The target is a RelE/ParE family toxin from a type II toxin-antitoxin system of Gemmatimonadaceae, or possibly one domain of that protein.

Target sequence: MIEIRWTEHAFENLRGIHAQIALSSPAVAREVAARLWESVGQLRHFPDSGRMVPERRAPDLRELVLPPYRLVYRRHEAVVEILTVFHGTMRFPRRLPGEAR

The binder is a 73-residue miniprotein that starts as: SRQKLLEMIELSIFPLELMIKKGDPKDIIYNQIQQFFSFGKNEDEKQELLEAIEKNFGDELDVSKVEEALRKA

A model of the two together, with the target as the first chain:
Amino acid sequence: MIEIRWTEHAFENLRGIHAQIALSSPAVAREVAARLWESVGQLRHFPDSGRMVPERRAPDLRELVLPPYRLVYRRHEAVVEILTVFHGTMRFPRRLPGEAR
Amino acid sequence: SRQKLLEMIELSIFPLELMIKKGDPKDIIYNQIQQFFSFGKNEDEKQELLEAIEKNFGDELDVSKVEEALRKA
């Protein structure tokens, strides 16, 4: 049984994505949020379905590529932790939630 | 800010609606609710979220379990 945990940072990312799109189209904002949410939900059953993040070479750090977004998660034995969601044209984040220093 | 709180509430209610409609197990839904409560900055924000959940899903969810999720958060 895999638990999905959203970090506060990743939930804030989702809120920001939705809010920005909703300024122009509330319907599109709902569709984008639904797609991101449901794709994360599938990790409960397929936790290794994301690819390894090319920028980090860490075996437990994976991502779903959901154009135009990248959703980065850390794969633990019983937990999938959602770390960040960002537009794929942006630089990969320098620090992820929970990283020291 | 008030606007950010309302957005957070909307982004909590919408996923719960999706989970309920898909028939997700209630234990998973209550655990998700607990996570949403944990993102609130203070007790007033958590209380506003509780009221929104009860208004939208009072017929679908066990309110005592929702209130328990708040206490655990």
């Amino acid at each position: 049984m895999i638990e999905i945990r959203w970090t506060e940072h990743a939930f804030e990312n989702l809120r920001g994505i939705h809010a920005q799109i909703a300024l122009s189209s509330p319907a599109v904002a709902r569709e984008v949020a639904a797609r991101l949410w449901e794709s994360v939900g599938q990790l409960r059953h397929f936790p290794d379905s994301g690819r390894m993040v090319p920028e980090r070479r860490a075996p437990d750090l994976r991502e779903l590529v959901l154009p135009p977004y990248r959703l980065v998660y850390r794969r633990h034995e019983a937990v999938v932790e959602i770390l960040t969601v960002f537009h794929g044209t942006m630089r990969f984040p320098r620090r992820l939630p929970g990283e020291a220093r | 800010s008030r606007q950010k709180l309302l957005e957070m509430i909307e982004l909590s209610i919408f996923p719960l609606e999706l989970m309920i409609k898909k028939g997700d197990p209630k234990d998973i839904i209550y655990n998700q609710i607990q996570q949403f409560f944990s993102f609130g900055k203070n007790e007033d924000e958590k209380q506003e979220l509780l009221e929104a959940i009860e208004k939208n899903f009072g017929d679908e969810l066990d309110v005592s379990k929702v209130e328990e999720a708040l206490r655990k958060a």

The site spans the target's first strand, around I4 and W6, and the helices beside it. These present the aromatic rings of F11 and W37, the small side chains of A33 and A34, and charged residues such as R15, R30 and E38. The binder meets this surface with its first two helices.

Every structure and every effect on binding described here comes from computation, not experiment. Each variant is built on the best design so far, the template, and compared with it.

## Variant 1: positions 25 and 43

We change the binder's P to K at position 25, in a loop, and E to Q at position 43, in helix 3. Neither original residue keeps contact with the target. How is binding affected?

Prediction: Positively. This variant becomes the template.

The new residues make no lasting contact either, though the binder's M19 now rests against the target's W37. Any benefit is presumably indirect, and we cannot assign it to either substitution.

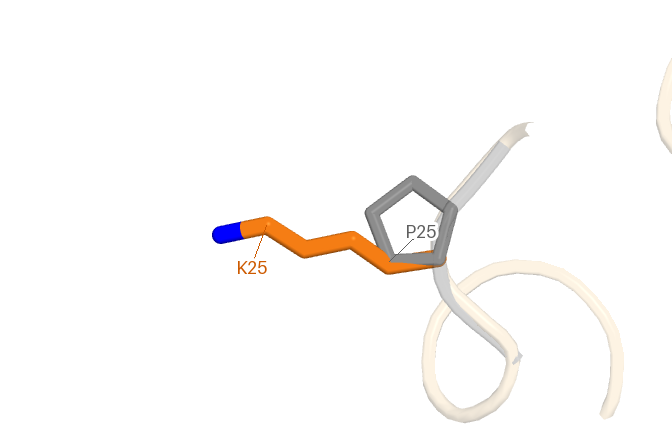
P to K at binder position 25, with the old side chain gray and the new one orange; target residues, blue in close-ups, are too distant to appear here. Each close-up shows one of several predicted models, with close polar atoms joined by dashes; the description keeps to bonds found in a majority of the models.

## Variant 2: position 24

Next comes D to E at position 24, a loop residue with no stable hold on the target. Does this damage binding?

Prediction: It does; binding suffers badly.

The binder's E24 also stays clear of the target, and its M19 loses the target's W37. That hardly explains so large a drop. Aspartate often stabilises turns, and the longer glutamate may do this less well.

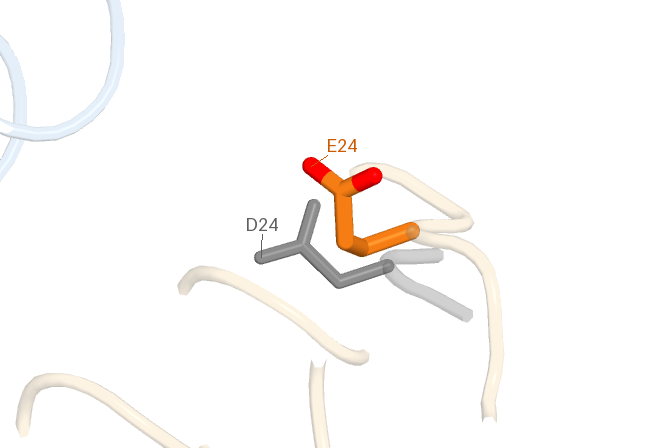
D to E at binder position 24, with no target residue near enough to draw.

## Variant 3: positions 40 and 64

Consider G to M at position 40, in a loop, with S to D at position 64, in helix 4. Neither engages the target at present. Is the pair worth it?

Prediction: Probably, yes. A gain in binding is expected, and both substitutions join the template.

Neither new residue settles against the target, and the binder's M19 actually loses the target's W37. The contacts leave this gain unexplained.

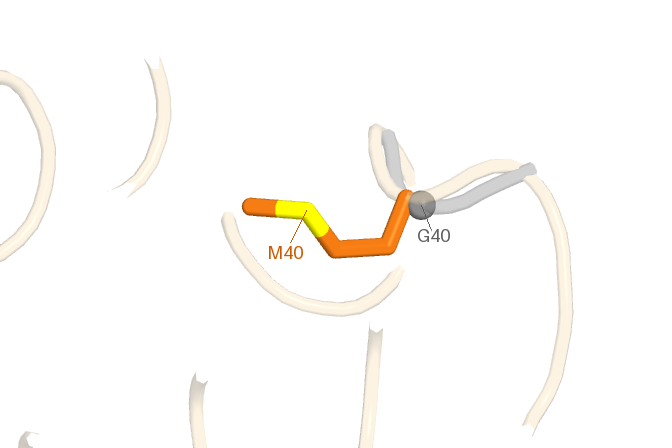
G to M at binder position 40, with no target residue in range.

## Variant 4: position 10

In helix 1, the binder's E10 just grazes the target's H18 and R30. Is E to P at position 10 favourable or unfavourable for binding?

Prediction: Strongly unfavourable.

Those faint contacts vanish, while the binder's L11 picks up the target's R15. The likelier problem is the backbone: proline lacks the amide hydrogen that a helix needs, and this helix carries much of the interface.

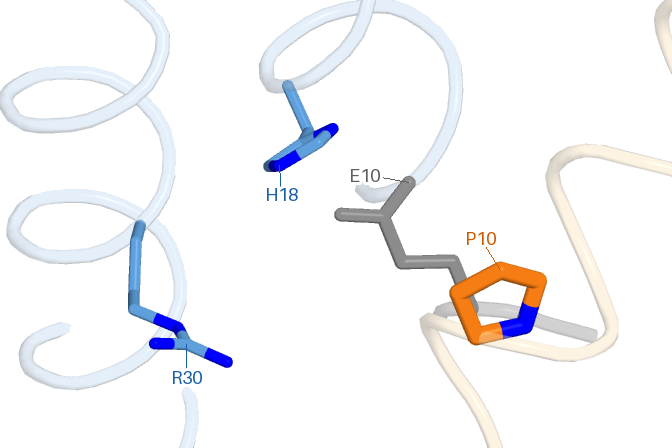
E to P at binder position 10, beside the target's H18 and R30.

## Variant 5: position 35

The binder's Q35, in helix 2, hydrogen bonds to the backbone of the target's I4 and W6. What does Q to D at position 35 do to binding?

Prediction: Very little, so the template stays.

Aspartate gives up those bonds and forms a salt bridge with the target's R5. The binder's N31 also loses a hydrogen bond to the target's E3. The new charge pair may roughly repay the losses.

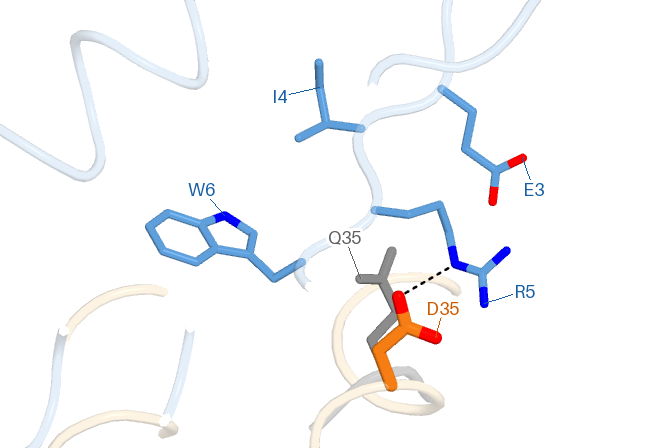
Q to D at binder position 35, with the target's E3, I4, R5 and W6.

## Variant 6: positions 11 and 35

Now take L to K at position 11 and Q to Y at position 35. The leucine nestles against the target's F11, L14 and H18, and the glutamate-free strand segment from I4 to W6 of the target takes the glutamine's hydrogen bonds. Does binding suffer?

Prediction: It does, severely.

The modelled complex is too uncertain to read new contacts from. Lysine may bring charge into a largely hydrophobic patch, and tyrosine may crowd the strand, but either or both could be responsible.

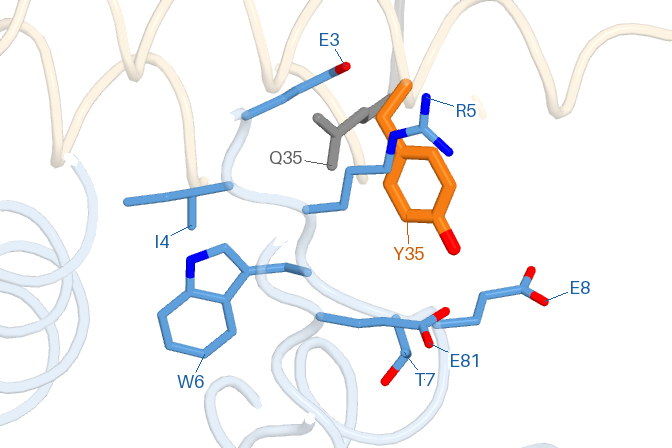
Q to Y at binder position 35, with the target's E3 through E8 and E81.

## Variant 7: positions 28 and 36

In helix 2, the binder's I28 lies against the target's M1 and R44, and its F36 against the target's F11 and W37. Are I to V at position 28 and F to M at position 36 worth making?

Prediction: Probably not; binding is expected to fall.

Valine scarcely reaches its two partners, and methionine keeps only the target's W37. The hydrogen bond from the binder's N31 to the target's E3 goes too. Thinner packing at both positions is a plausible cause.

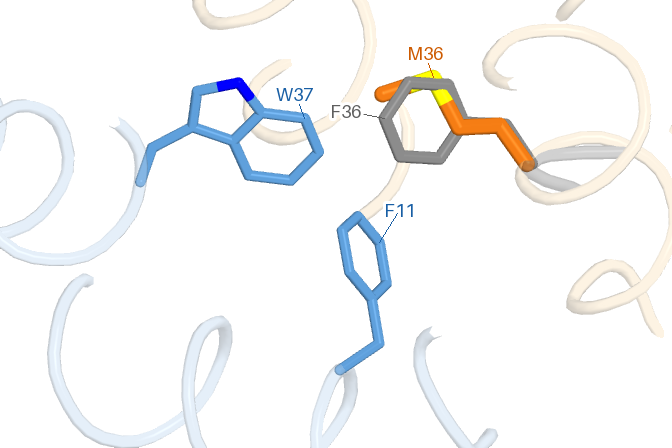
F to M at binder position 36, near the target's F11 and W37.

## Variant 8: positions 36 and 39

We pair F to I at position 36 with F to W at position 39. The first phenylalanine touches the target's F11 and W37, and the second covers its W6, T7, E8 and F11. Favourable or unfavourable?

Prediction: Unfavourable, by a wide margin.

Isoleucine holds no lasting contact, and tryptophan retains only the target's W6 and F11. Several other contacts shift. The aromatic cluster around the target's F11 seems disrupted, though this variant cannot apportion the loss.

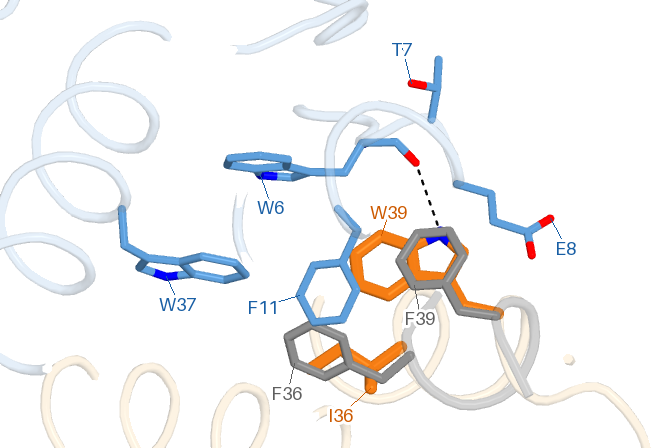
F to W at binder position 39 and F to I at 36, with the target's W6, T7, E8, F11 and W37.

## Variant 9: positions 18 and 39

The binder's L18 sits on the target's A34, and its F39 spans the target's W6 to E8 and F11. How does binding respond to L to R at position 18 with F to V at position 39?

Prediction: Very negatively.

Arginine keeps the target's A34 and adds a salt bridge to its E38. Valine loses the target's T7 and E8, and helix 1 sheds more contacts than it gains. Lost packing may outweigh the new charge pair.

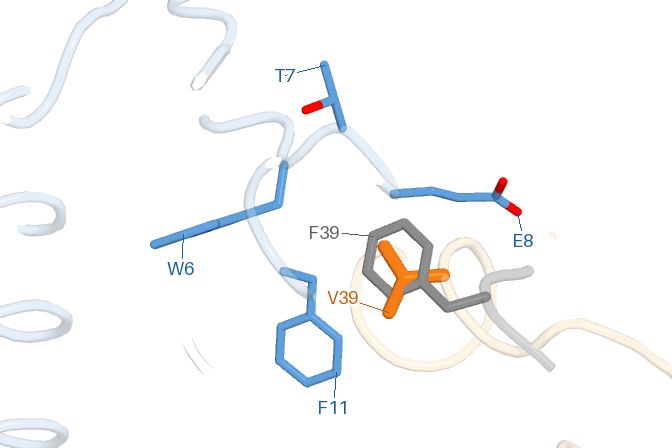
F to V at binder position 39, with the target's W6, T7, E8 and F11.

## Variant 10: position 22

The binder's K22, in helix 1, only brushes the target's E38. Does K to E at position 22 harm binding?

Prediction: It does; binding weakens.

The binder's Q35 gains contact with the target's R5, but the new glutamate puts a negative charge close to the target's E38. Repulsion is the likely cost, since charges interact even without close packing.

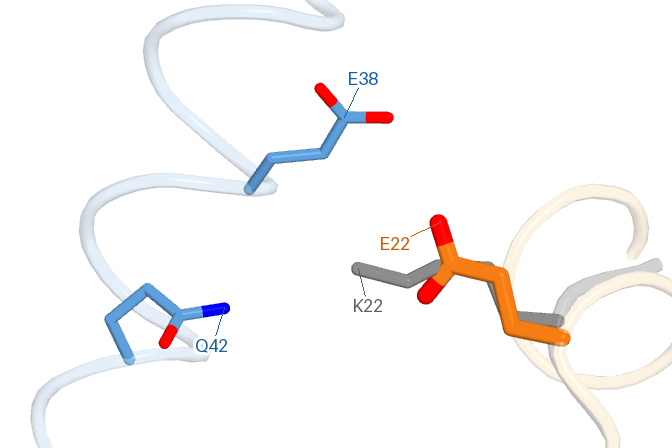
K to E at binder position 22, near the target's E38 and Q42.

## Variant 11: position 39

What about F to W at position 39 alone, where phenylalanine contacts the target's W6, T7, E8 and F11? Is it worth it?

Prediction: Probably not; a steep fall in binding is expected.

Tryptophan touches the same four residues, so the contacts do not explain the fall. With valine also part of a poor variant, we can infer that this spot is particular about shape and size.

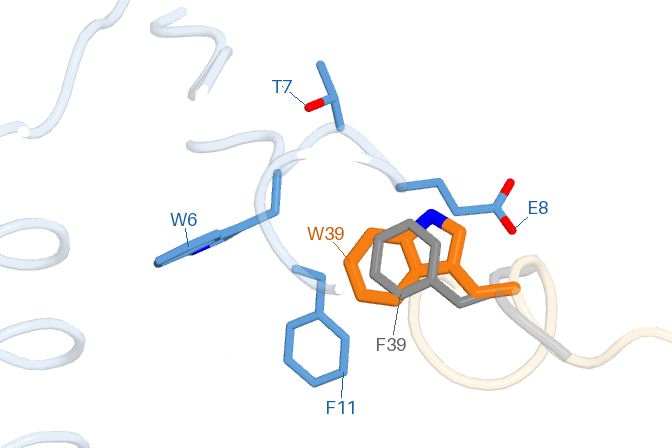
F to W at binder position 39, among the target's W6, T7, E8 and F11.

## Variant 12: position 15

The binder's P15 lies within helix 1, against the target's W37. Would you call P to L at position 15 favourable or unfavourable?

Prediction: Favourable. Leucine is carried forward in the template.

It reaches the target's F11 as well as W37. The binder's E7, L11 and M19 gain the target's A19, R15 and W37 respectively, while its F14 loses the target's A33 and its N31 loses a hydrogen bond. Leucine probably fills the space between the two rings and also makes a more regular helix.

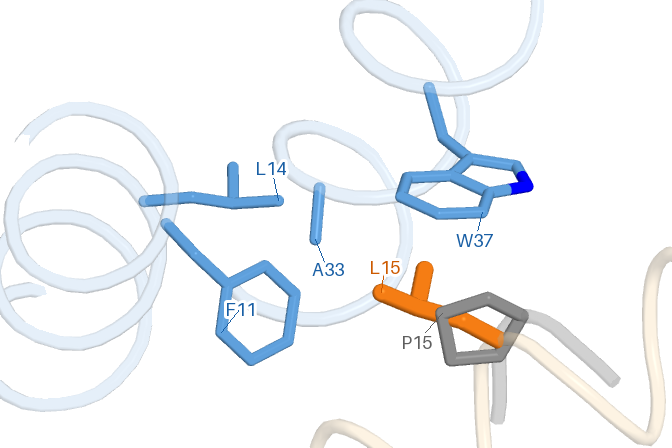
P to L at binder position 15, with the target's F11, L14, A33 and W37.

## Variant 13: positions 12 and 39

Try S to Y at position 12, where serine skims the target's F11, with F to Y at position 39, where phenylalanine covers the target's W6 to E8 and F11. How is binding affected?

Prediction: Negatively.

The binder's Y12 meets the target's F11. Its Y39 hydrogen bonds to the backbone of the target's W6 and keeps E8 and F11, but loses T7. The binder's E7 loses the target's R15 and A19, salt bridge included. The added bulk may shift the binder, though neither tyrosine is tested alone.

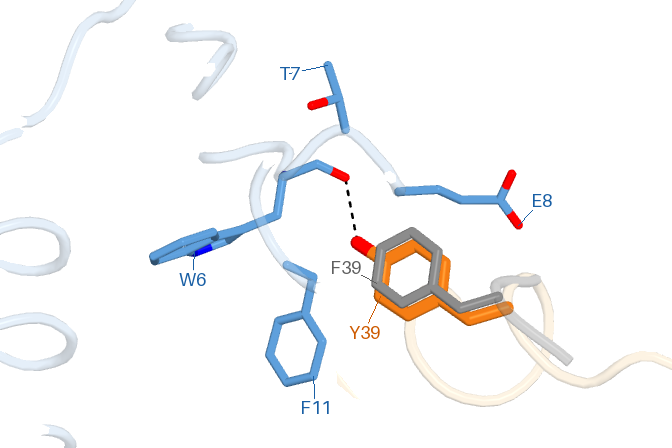
F to Y at binder position 39, facing the target's W6, T7, E8 and F11.

## Variant 14: positions 7 and 15

The binder's E7 touches the target's A19 and forms a salt bridge with its R15, while the binder's L15 spans the target's F11 and W37. Do E to V at position 7 and L to A at position 15 damage binding?

Prediction: They do; binding declines.

Valine merely rests on the target's R15, and alanine keeps only its W37. Gains by the binder's L18 and N31 apparently fail to compensate. The result fits a need for side chains with reach, without isolating either position.

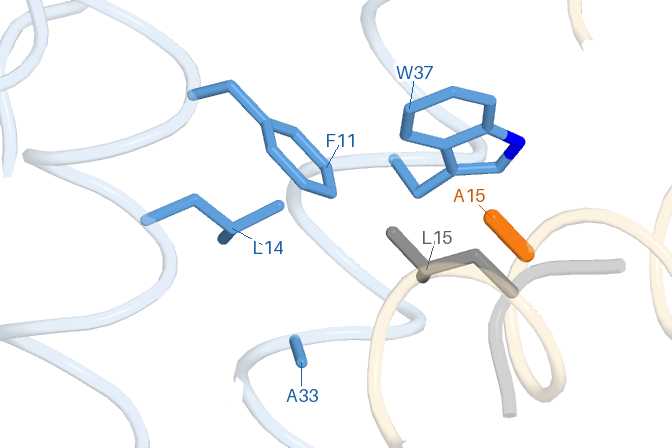
L to A at binder position 15, with the target's F11, L14, A33 and W37.

## Variant 15: position 31

In this template, the binder's N31 makes only glancing contact with the target's E3. Is N to R at position 31 worth it?

Prediction: Not for binding; no real change is expected.

Arginine finds no stable partner, despite the nearby negative charge. It may simply stay in the solvent.

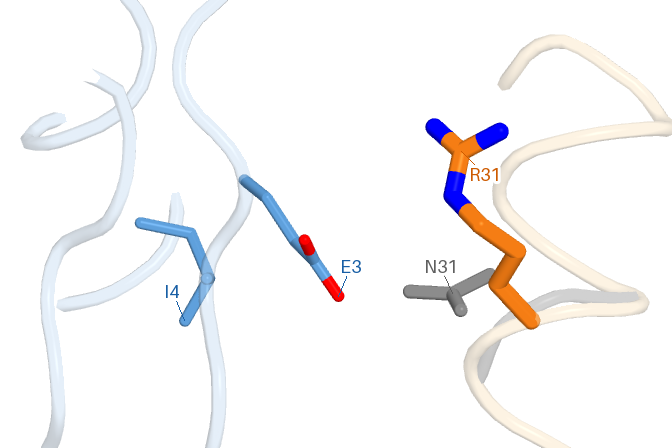
N to R at binder position 31, near the target's E3 and I4.

## Variant 16: position 32

The binder's Q32 leans on the target's W37. Is Q to T at position 32 favourable or unfavourable?

Prediction: Neither; it looks neutral.

Threonine keeps that contact, and the binder's K22 forms a salt bridge with the target's E38. The ring appears to accept a shorter neighbour here.

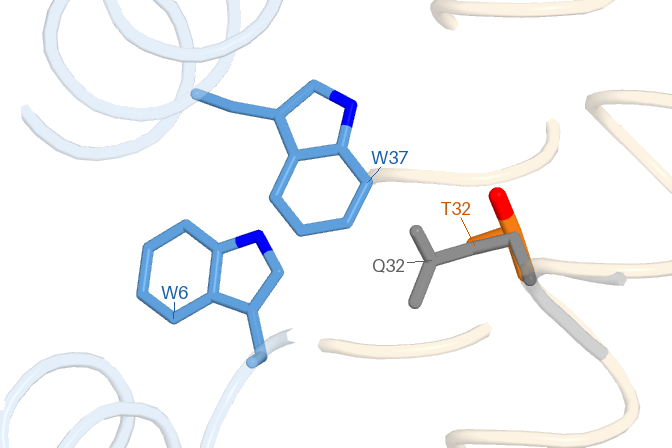
Q to T at binder position 32, with the target's W6 and W37.

## Variant 17: positions 7 and 32

Now make E to M at position 7, where glutamate pairs with the target's R15 and touches its A19, and Q to L at position 32, against the target's W37. How is binding affected?

Prediction: It isn't, really.

Methionine keeps both neighbours without the salt bridge, and leucine keeps the target's W37. Length may matter more than charge at position 7, although the two substitutions could be offsetting each other.

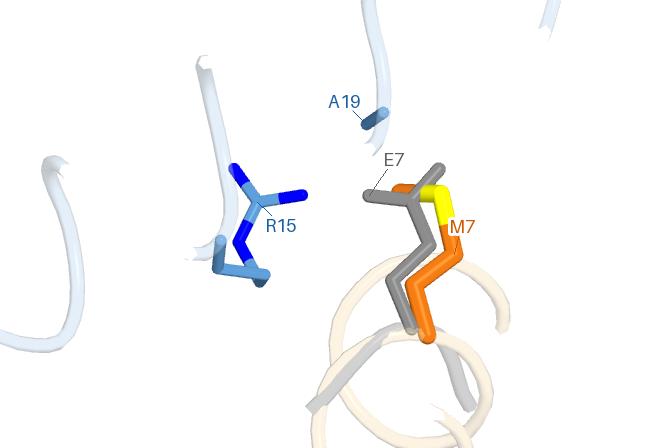
E to M at binder position 7, beside the target's R15 and A19.

## Variant 18: positions 12 and 18

The binder's S12 lightly touches the target's F11, and its L18 sits on the target's A34. Do S to M at position 12 and L to I at position 18 hurt binding?

Prediction: They don't; binding is stable, and the template is unchanged.

Methionine rests on the target's F11, and isoleucine reaches its A34, W37 and E38. The binder's E7, however, no longer packs against the target's R15 and A19. Gains and losses may cancel.

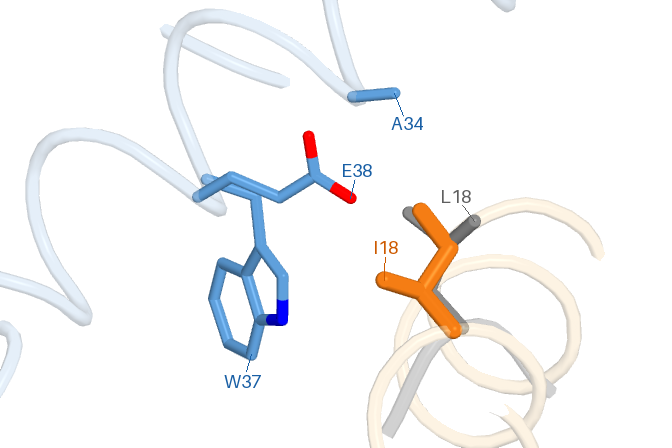
L to I at binder position 18, with the target's A34, W37 and E38.

## The resulting design

The best design is variant 12. It carries P to L at position 15, P to K at 25, G to M at 40, E to Q at 43 and S to D at 64. It is predicted to bind far better than the starting design, with a confidently modelled interface.

Final sequence: SRQKLLEMIELSIFLLELMIKKGDKKDIIYNQIQQFFSFMKNQDEKQELLEAIEKNFGDELDVDKVEEALRKA

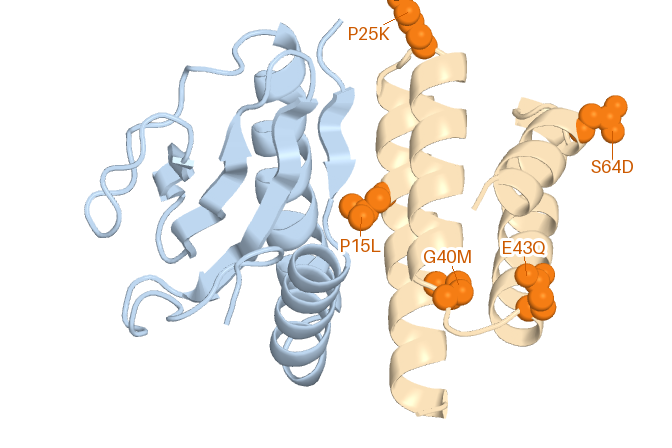
The final complex, with the target pale blue, the binder pale orange and the side chains that differ from the start as orange spheres.

## What this target wants from a binder

The predictions favour hydrophobic packing around the target's F11 and W37, carried by binder positions 11, 15, 36 and 39. Leucine at 15 and phenylalanine over tryptophan at 39 are supported by single substitutions. Leucine at 11 and phenylalanine at 36 rest on paired ones. The binder's M8, F14, L18, M19 and I28 extend this surface.

At the edges, the predictions favour a polar residue at 35 that can engage the target's strand, a long side chain at 7 beside the target's R15, and lysine over glutamate at 22, near the target's E38. Positions 31 and 32 look tolerant.

They argue against proline within helix 1, any of the replacements tried at 39, and glutamate for aspartate at 24. Nor is an extra salt bridge or hydrogen bond enough to predict a gain, especially when packing is lost along the way.